Mutating a nanobody against an OsmC family protein

The nanobody covered a mixed surface on its target, an OsmC family protein: a glutamate-rich strand, a largely hydrophobic helical patch, and a loop carrying a tyrosine.

Target sequence: MRHIEGMRFVGETDEHSIILESAYLGEQKGPAPMEALLMSLGGCTGMDVVAILRKMRDEPKKFEIEIEGETAQEHPKVYTKVHLKYIFWGVEYEKAKKAVELSQNRYCPVSATLKRGGTEVTYEIIIKD

Starting nanobody: QVQLVESGGGLVQAGGSLRLSCAASESLSRFSKMGWFRQAPGPEREFVATIYMEDGSTYYRNSVKGRFTISRDNAKNTVYLQMNNMKPEDTAVYYCAARRQYLVTPDRGYHYWGQGTQVTVSS

Computed backbone of the complex, before any changes:
Amino acid sequence: MRHIEGMRFVGETDEHSIILESAYLGEQKGPAPMEALLMSLGGCTGMDVVAILRKMRDEPKKFEIEIEGETAQEHPKVYTKVHLKYIFWGVEYEKAKKAVELSQNRYCPVSATLKRGGTEVTYEIIIKD
Amino acid sequence: QVQLVESGGGLVQAGGSLRLSCAASESLSRFSKMGWFRQAPGPEREFVATIYMEDGSTYYRNSVKGRFTISRDNAKNTVYLQMNNMKPEDTAVYYCAARRQYLVTPDRGYHYWGQGTQVTVSS
Repeated sequence: MRHIEGMRFVGETDEHSIILESAYLGEQKGPAPMEALLMSLGGCTGMDVVAILRKMRDEPKKFEIEIEGETAQEHPKVYTKVHLKYIFWGVEYEKAKKAVELSQNRYCPVSATLKRGGTEVTYEIIIKD
Repeated sequence: QVQLVESGGGLVQAGGSLRLSCAASESLSRFSKMGWFRQAPGPEREFVATIYMEDGSTYYRNSVKGRFTISRDNAKNTVYLQMNNMKPEDTAVYYCAARRQYLVTPDRGYHYWGQGTQVTVSS
């Protein structure tokens, strides 16, 4: 991570970068660190679910994940609860459920890291037309 | 379910003042920002003011800068819009809106909306 100015940081890997920033210092060019943690969770479990559904030959027409976190009242204000809504179009519920369960219970290291840290992780599955 | 309830609307003479209130059903700390929007007959809903909950910074539509002030009372879970030197073009239904803190969703902007309160400015 490299400090740019104010509360703006650039995180770089070999060929890729992200911006993290607090809104405290004016115009924000990227998410806050705690928001980026939820985005990492969504990306991790989302990639699991897509890969599993492809193997089950039931790839969704459209797929979204909504994630809400609740934090502790005192510092450090860690996530105490995280809830994921998995939203699918054009997927059978039982296949979606199995893919999500495999991701959450076996494969997703971001979810496992949060759970081992004491975060309650819950989810629901929504199939839309 | 988050509920936002606006109050304080009514009829006011041009040049007068009015204060709107928006009571939230949860602590304001559960939101990243709250704001006021308005809708006159026919046109789309337009932005009026925003307050960011973490640092208290505020932003205003240009046409209301210097006349309107957004503020909050965390103890009462309430956001206010003080409207001074009101003009007939301020006539609209005013809506309170809030964005959930720590919510990742494809929807950008505000997640919760009140039912609105009518403000009418007579000339």

Numbering runs sequentially along each chain and follows no antibody scheme. At the start, the binder's CDR3 loop lay along the target strand from Glu64 to Thr71 and reached the helical residues Met34, Leu38 and Met39. CDR2 met the target's Tyr24, and CDR1 its Glu70.

All structures and binding outcomes here were computer predictions, judged by a model's score for the interface and never measured. Each candidate was made from the best design so far, called the parent, and compared with it.

1. The binder's arginine 30 was changed to methionine, tyrosine 102 to asparagine and valine 104 to aspartate. Arg30 had formed a salt bridge with target Glu70. Tyr102 had touched target Met34, Gly69, Thr71 and Tyr79, and Val104 had touched Leu38 and Met39; their backbones were hydrogen-bonded to those of Gly69 and Ile67, respectively. The candidate was far inferior by the score and could not be placed reliably on the target. Putting polar groups against hydrophobic residues was one likely cost.

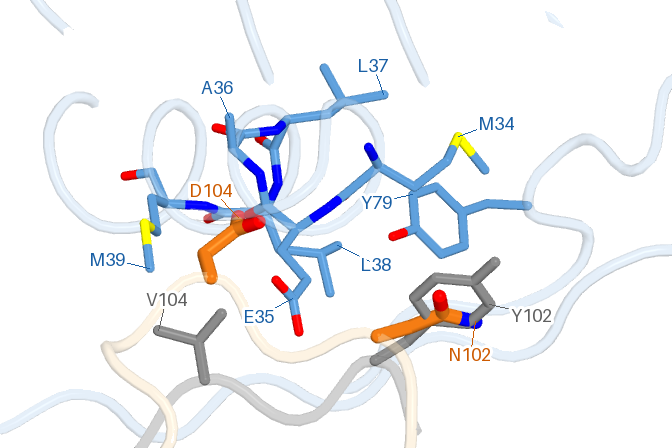
Tyrosine 102 to asparagine and valine 104 to aspartate, laid onto the parent's pose, with old side chains gray, new ones orange and target residues, including Met34, Leu38 and Tyr79, blue. Throughout, dashed lines are the polar contacts of just the one model drawn; the text counts only contacts that most of the models share.

2. This candidate changed tyrosine 59 to phenylalanine, tyrosine 102 to phenylalanine and leucine 103 to arginine. On the target, Tyr59 had grazed Gly26, Tyr102 had sat against Met34 and Tyr79, and Leu103 had rested on Glu68. It was inferior by the score, with no dependable pose. Arginine might seem suited to an acidic strand, but this combination brought no net benefit.

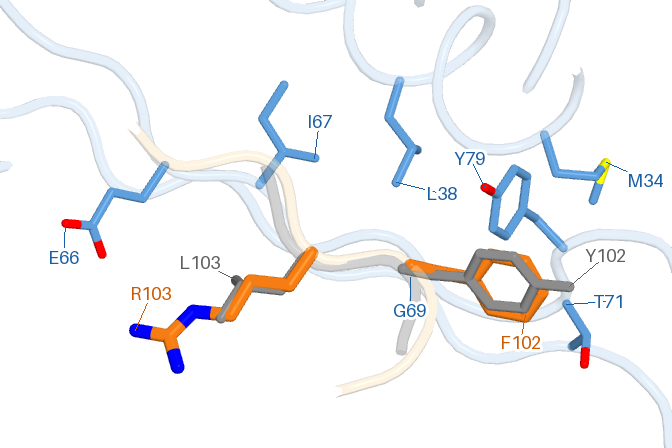
Tyrosine 102 to phenylalanine and leucine 103 to arginine, near target Met34, Glu66 and Tyr79.

3. A single mutation took leucine 103 to proline, replacing the side chain that lay against target Glu68. By the score it was far inferior, and its placement was uncertain. Proline restricts the backbone, so it probably distorted the stretch whose flanking residues were hydrogen-bonded to the target strand.

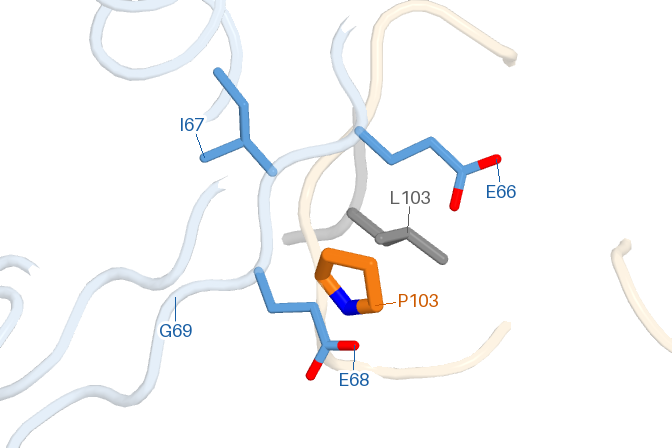
Leucine 103 to proline, beside target Glu66 through Gly69.

4. Leucine 103 to proline was paired with proline 106 to tyrosine, at positions that had touched target Glu68 and Glu64, respectively. The pair was far inferior by the score and gave no trustworthy structure. Since Pro103 alone had been damaging, little could be learned about Tyr106.

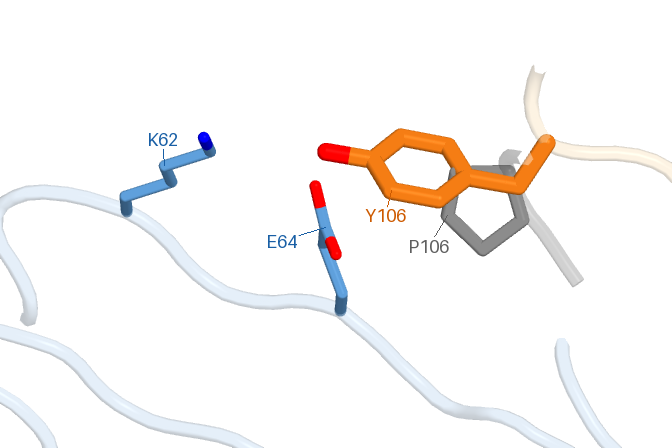
Proline 106 to tyrosine, laid onto the parent's pose near target Lys62 and Glu64.

5. The mutations were glutamate 54 to aspartate, leucine 103 to arginine and proline 106 to serine. The old residues had contacted target Tyr24, Glu68 and Glu64, in that order. The candidate proved inferior by the score, and its contacts could not be established. Arg103 had now featured in two setbacks, though never alone.

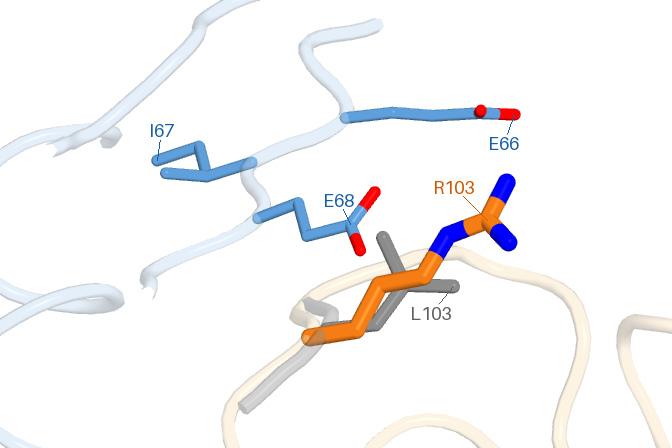
Leucine 103 to arginine, with target Glu66, Ile67 and Glu68.

6. Glutamate 54 to phenylalanine came with threonine 105 to asparagine. Glu54 had leaned on target Tyr24, while Thr105 had packed against and hydrogen-bonded to Glu66. The result was inferior by the score, without a clear binding pose. Losing the hydroxyl at 105 may have mattered, but its effect could not be separated from that of Phe54.

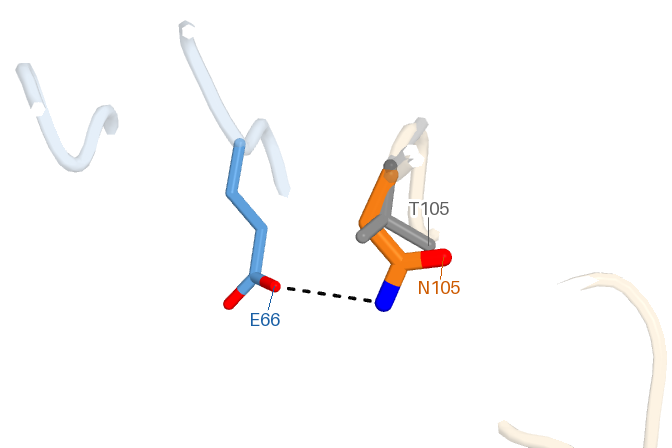
Threonine 105 to asparagine, beside target Glu66.

7. This candidate changed tyrosine 59 to valine and proline 106 to methionine. Tyr59 had only brushed target Gly26, and Pro106 had rested on Glu64. It was superior by the score and became the parent. Met106 kept the Glu64 contact, Val59 had no consistent partner, and binder Ser57 gained contact with target Leu25. A freer CDR3 backbone or a resettled CDR2 could have explained the gain.

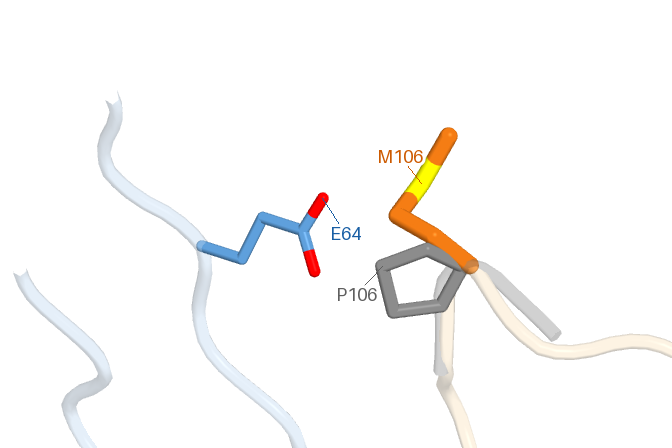
Proline 106 to methionine, beside target Glu64.

8. Aspartate 55 went to serine, tyrosine 102 to alanine and methionine 106 to tryptophan. Asp55 had touched target Tyr24, Tyr102 the patch around Met34 and Tyr79, and Met106 had met Glu64. By the score the candidate was far inferior, and no reliable complex emerged. Removing the ring at 102 plausibly left the patch uncovered, although the other mutations may have contributed.

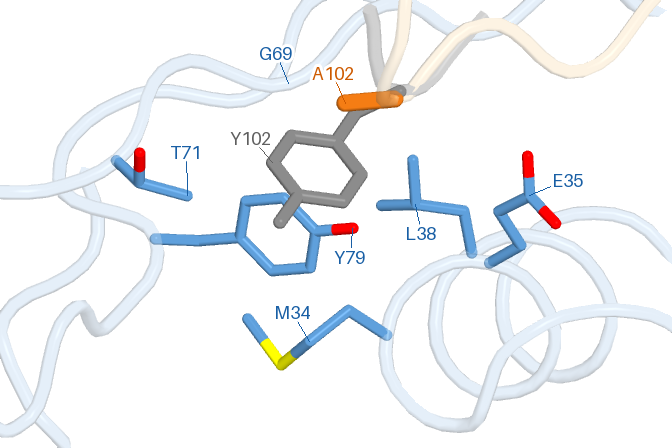
Tyrosine 102 to alanine, with target Met34, Gly69, Thr71 and Tyr79.

9. Arginine 100 to asparagine was combined with tyrosine 102 to phenylalanine and tyrosine 112 to glycine. Arg100 had formed a salt bridge with target Glu68, Tyr102 had covered the Met34 patch, and Tyr112 had made no lasting target contact. The combination was far inferior by the score, its pose unresolved. Likely costs were the lost charge pair and a CDR3 loosened by glycine.

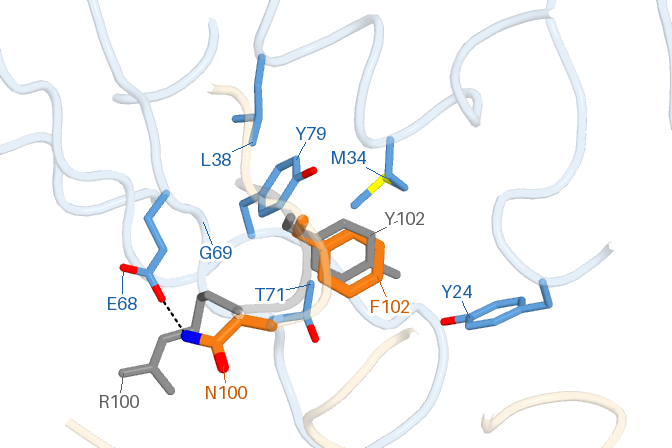
Arginine 100 to asparagine and tyrosine 102 to phenylalanine, near target Met34, Glu68 and Tyr79.

10. Serine 57, which had lain against target Leu25, was mutated to aspartate. This was inferior by the score. Asp57 only skimmed target Tyr24, Leu25 and Gly26, and binder Glu54 lost a hydrogen bond to target Ser22, although binder Arg30 gained a salt bridge with Glu68. Another negative charge near the binder's Glu54 and Asp55 may have unsettled CDR2.

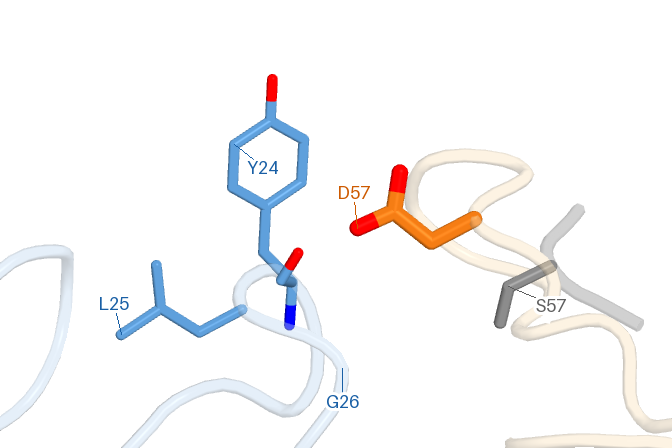
Serine 57 to aspartate, with target Tyr24, Leu25 and Gly26.

11. The mutations were serine 57 to asparagine, tyrosine 102 to phenylalanine and valine 104 to isoleucine. On the target, Ser57 had touched Leu25, Tyr102 the Met34 patch, and Val104 both Leu38 and Met39. The candidate was about level by the score, so the parent stayed. Phe102 preserved the tyrosine's contacts, Ile104 added packing against target Glu35 and Ile67, and both kept their backbone hydrogen bonds, while Asn57 found no regular partner. The hydroxyl at 102 seemed dispensable, though gains and losses may have cancelled.

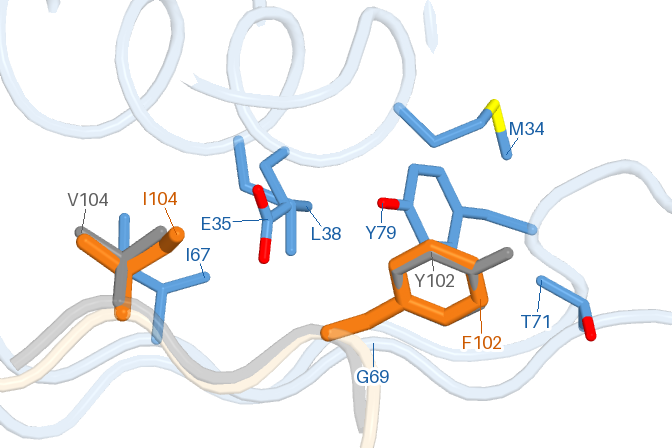
Tyrosine 102 to phenylalanine and valine 104 to isoleucine, with target Met34, Glu35, Leu38 and Ile67.

12. Threonine 105 to leucine replaced the side chain that had hydrogen-bonded to target Glu66. The candidate was far inferior by the score and had no credible pose. Leucine is bulkier and lacks a hydroxyl, so it probably crowded the carboxylate while offering it no polar partner.

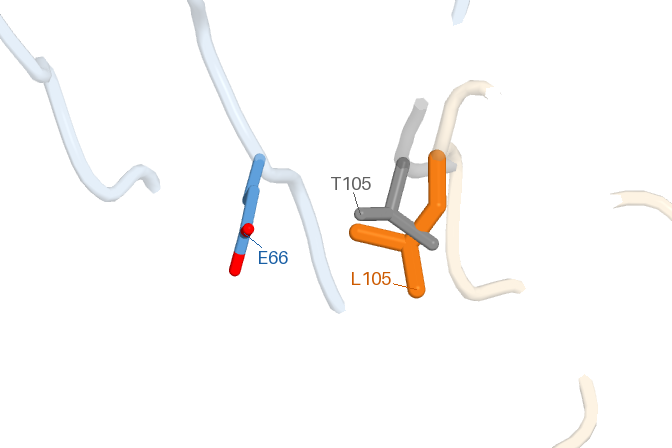
Threonine 105 to leucine, beside target Glu66.

13. Arginine 100 was changed to lysine, tyrosine 102 to tryptophan and valine 104 to methionine. Their target partners had included Glu68, Met34 and Leu38, respectively. Far inferior by the score, this candidate could not be positioned with confidence. Each mutation kept its broad chemical class, which suggested that size and shape mattered at one or more of these sites.

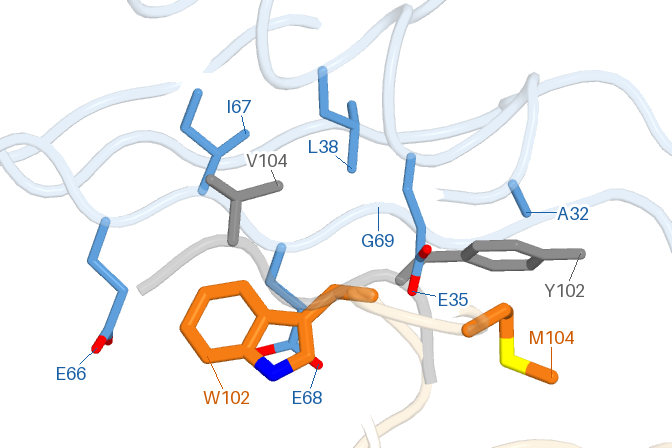
Tyrosine 102 to tryptophan and valine 104 to methionine, laid onto the parent's pose near target Glu35, Leu38 and Ile67.

14. Tyrosine 102 to methionine accompanied valine 104 to isoleucine. Tyr102 had packed against target Met34 and Tyr79, and Val104 against Leu38 and Met39. The pair was inferior by the score, leaving the new contacts unknown. Because Ile104 had been tolerated alongside Phe102 in candidate 11, loss of the aromatic ring was the likelier cause.

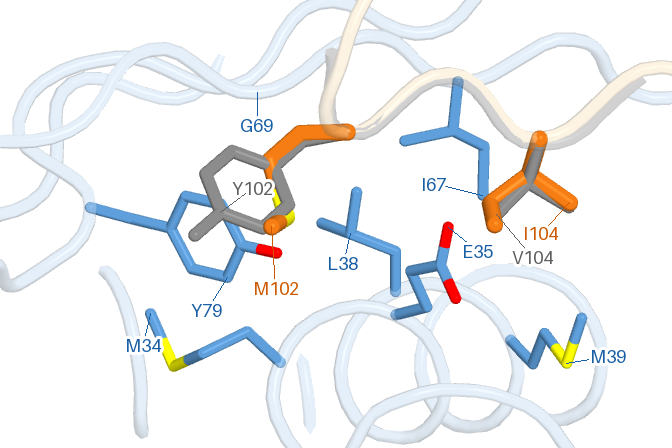
Tyrosine 102 to methionine and valine 104 to isoleucine, with target Met34, Leu38, Met39 and Tyr79.

15. This candidate changed arginine 30 to phenylalanine, aspartate 55 to leucine and threonine 105 to serine. Arg30 had paired with target Glu70, Asp55 had touched Tyr24, and Thr105 had hydrogen-bonded to Glu66. It was superior by the score, and all three mutations were carried forward. Phe30 made no stable contact, Leu55 lay against Tyr24, and Ser105 kept the Glu66 bond. Binder Arg100 gained a hydrogen bond to the backbone of target Gly69, while Leu103 left Glu68. Leucine may have suited the tyrosine ring better than aspartate had, but no mutation was tested alone.

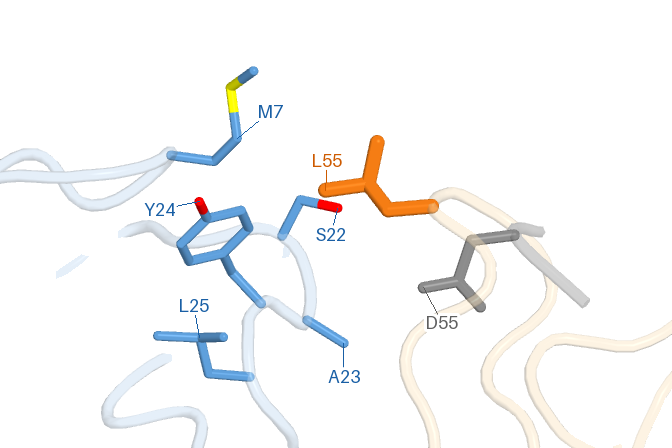
Aspartate 55 to leucine, with target Met7, Ser22 and Tyr24.

16. Leucine 55 to aspartate, a reversion, was joined by leucine 103 to tyrosine. In this parent, Leu55 had touched target Tyr24 and Leu103 had touched Glu66. By the score the result was far inferior, with no convincing pose. Lost hydrophobic packing at 55, excess bulk at 103, or both could have been responsible.

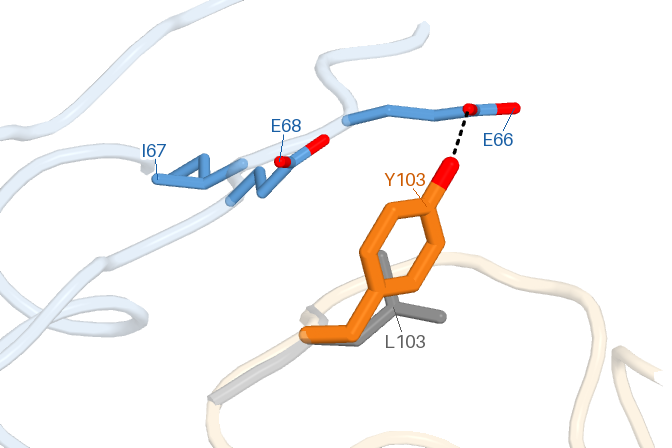
Leucine 103 to tyrosine, with target Glu66, Ile67 and Glu68.

17. Glutamine 101, which had made only glancing contact with target Gly69, was mutated to arginine. The candidate was superior by the score and was kept. Arg101 still only grazed Gly69, but binder Tyr52 gained contact with target Gln28, and Leu55 with Met7 and Ser22. The local contacts did not explain the gain; added positive charge near an acidic surface may have helped.

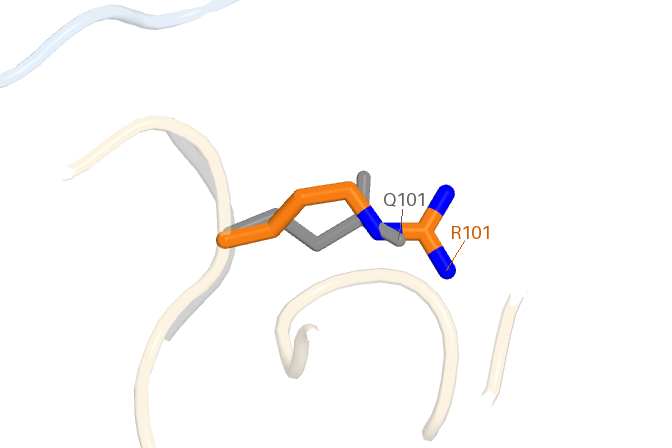
Glutamine 101 to arginine, with no target residue near enough to be drawn.

Candidate 17 was the best design overall and was far superior to the start by the score, with moderate confidence in its predicted interface. Its new residues were Phe30, Leu55, Val59, Arg101, Ser105 and Met106.

Final nanobody: QVQLVESGGGLVQAGGSLRLSCAASESLSFFSKMGWFRQAPGPEREFVATIYMELGSTVYRNSVKGRFTISRDNAKNTVYLQMNNMKPEDTAVYYCAARRRYLVSMDRGYHYWGQGTQVTVSS

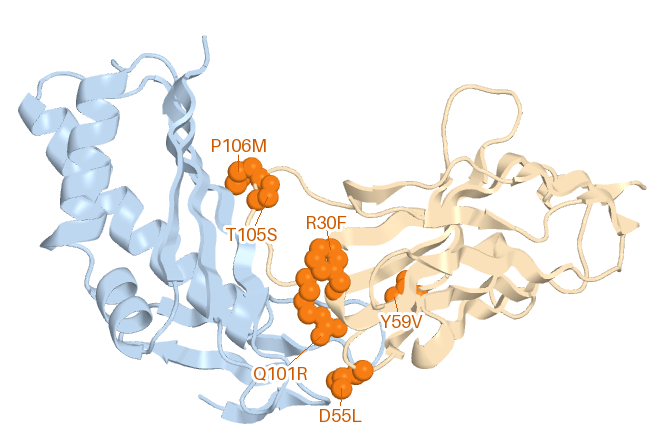
The final complex, with the target pale blue, the binder pale orange and side chains that differ from the start as orange spheres.

The predictions favored a CDR3 running along the target strand, held by backbone hydrogen bonds from binder positions 102 and 104 to target Gly69 and Ile67. The favored side chains were tyrosine or possibly phenylalanine at 102, and valine or possibly isoleucine at 104, covering the helical patch. The target's glutamates were met by the binder's Arg100 at Glu68, Leu103 and a small hydroxyl-bearing residue at 105 against Glu66, and Met106 at Glu64. Arginine was also preferred to glutamine at 101, whereas the salt bridge from position 30 appeared expendable.

CDR2 supplied the rest of the modelled interface, with binder Tyr52, Glu54, Leu55, Ser57 and Val59 spread over target Ser22 to Gln28. The best designs had a hydrophobic residue at 55 and a small neutral one at 57. The predictions argued most directly against proline at 103, leucine at 105 and aspartate at 57. With less certainty, because the mutations came in groups, they also disfavored replacing Arg100, removing or enlarging the ring at 102, and placing arginine or tyrosine at 103 or aspartate or methionine at 104.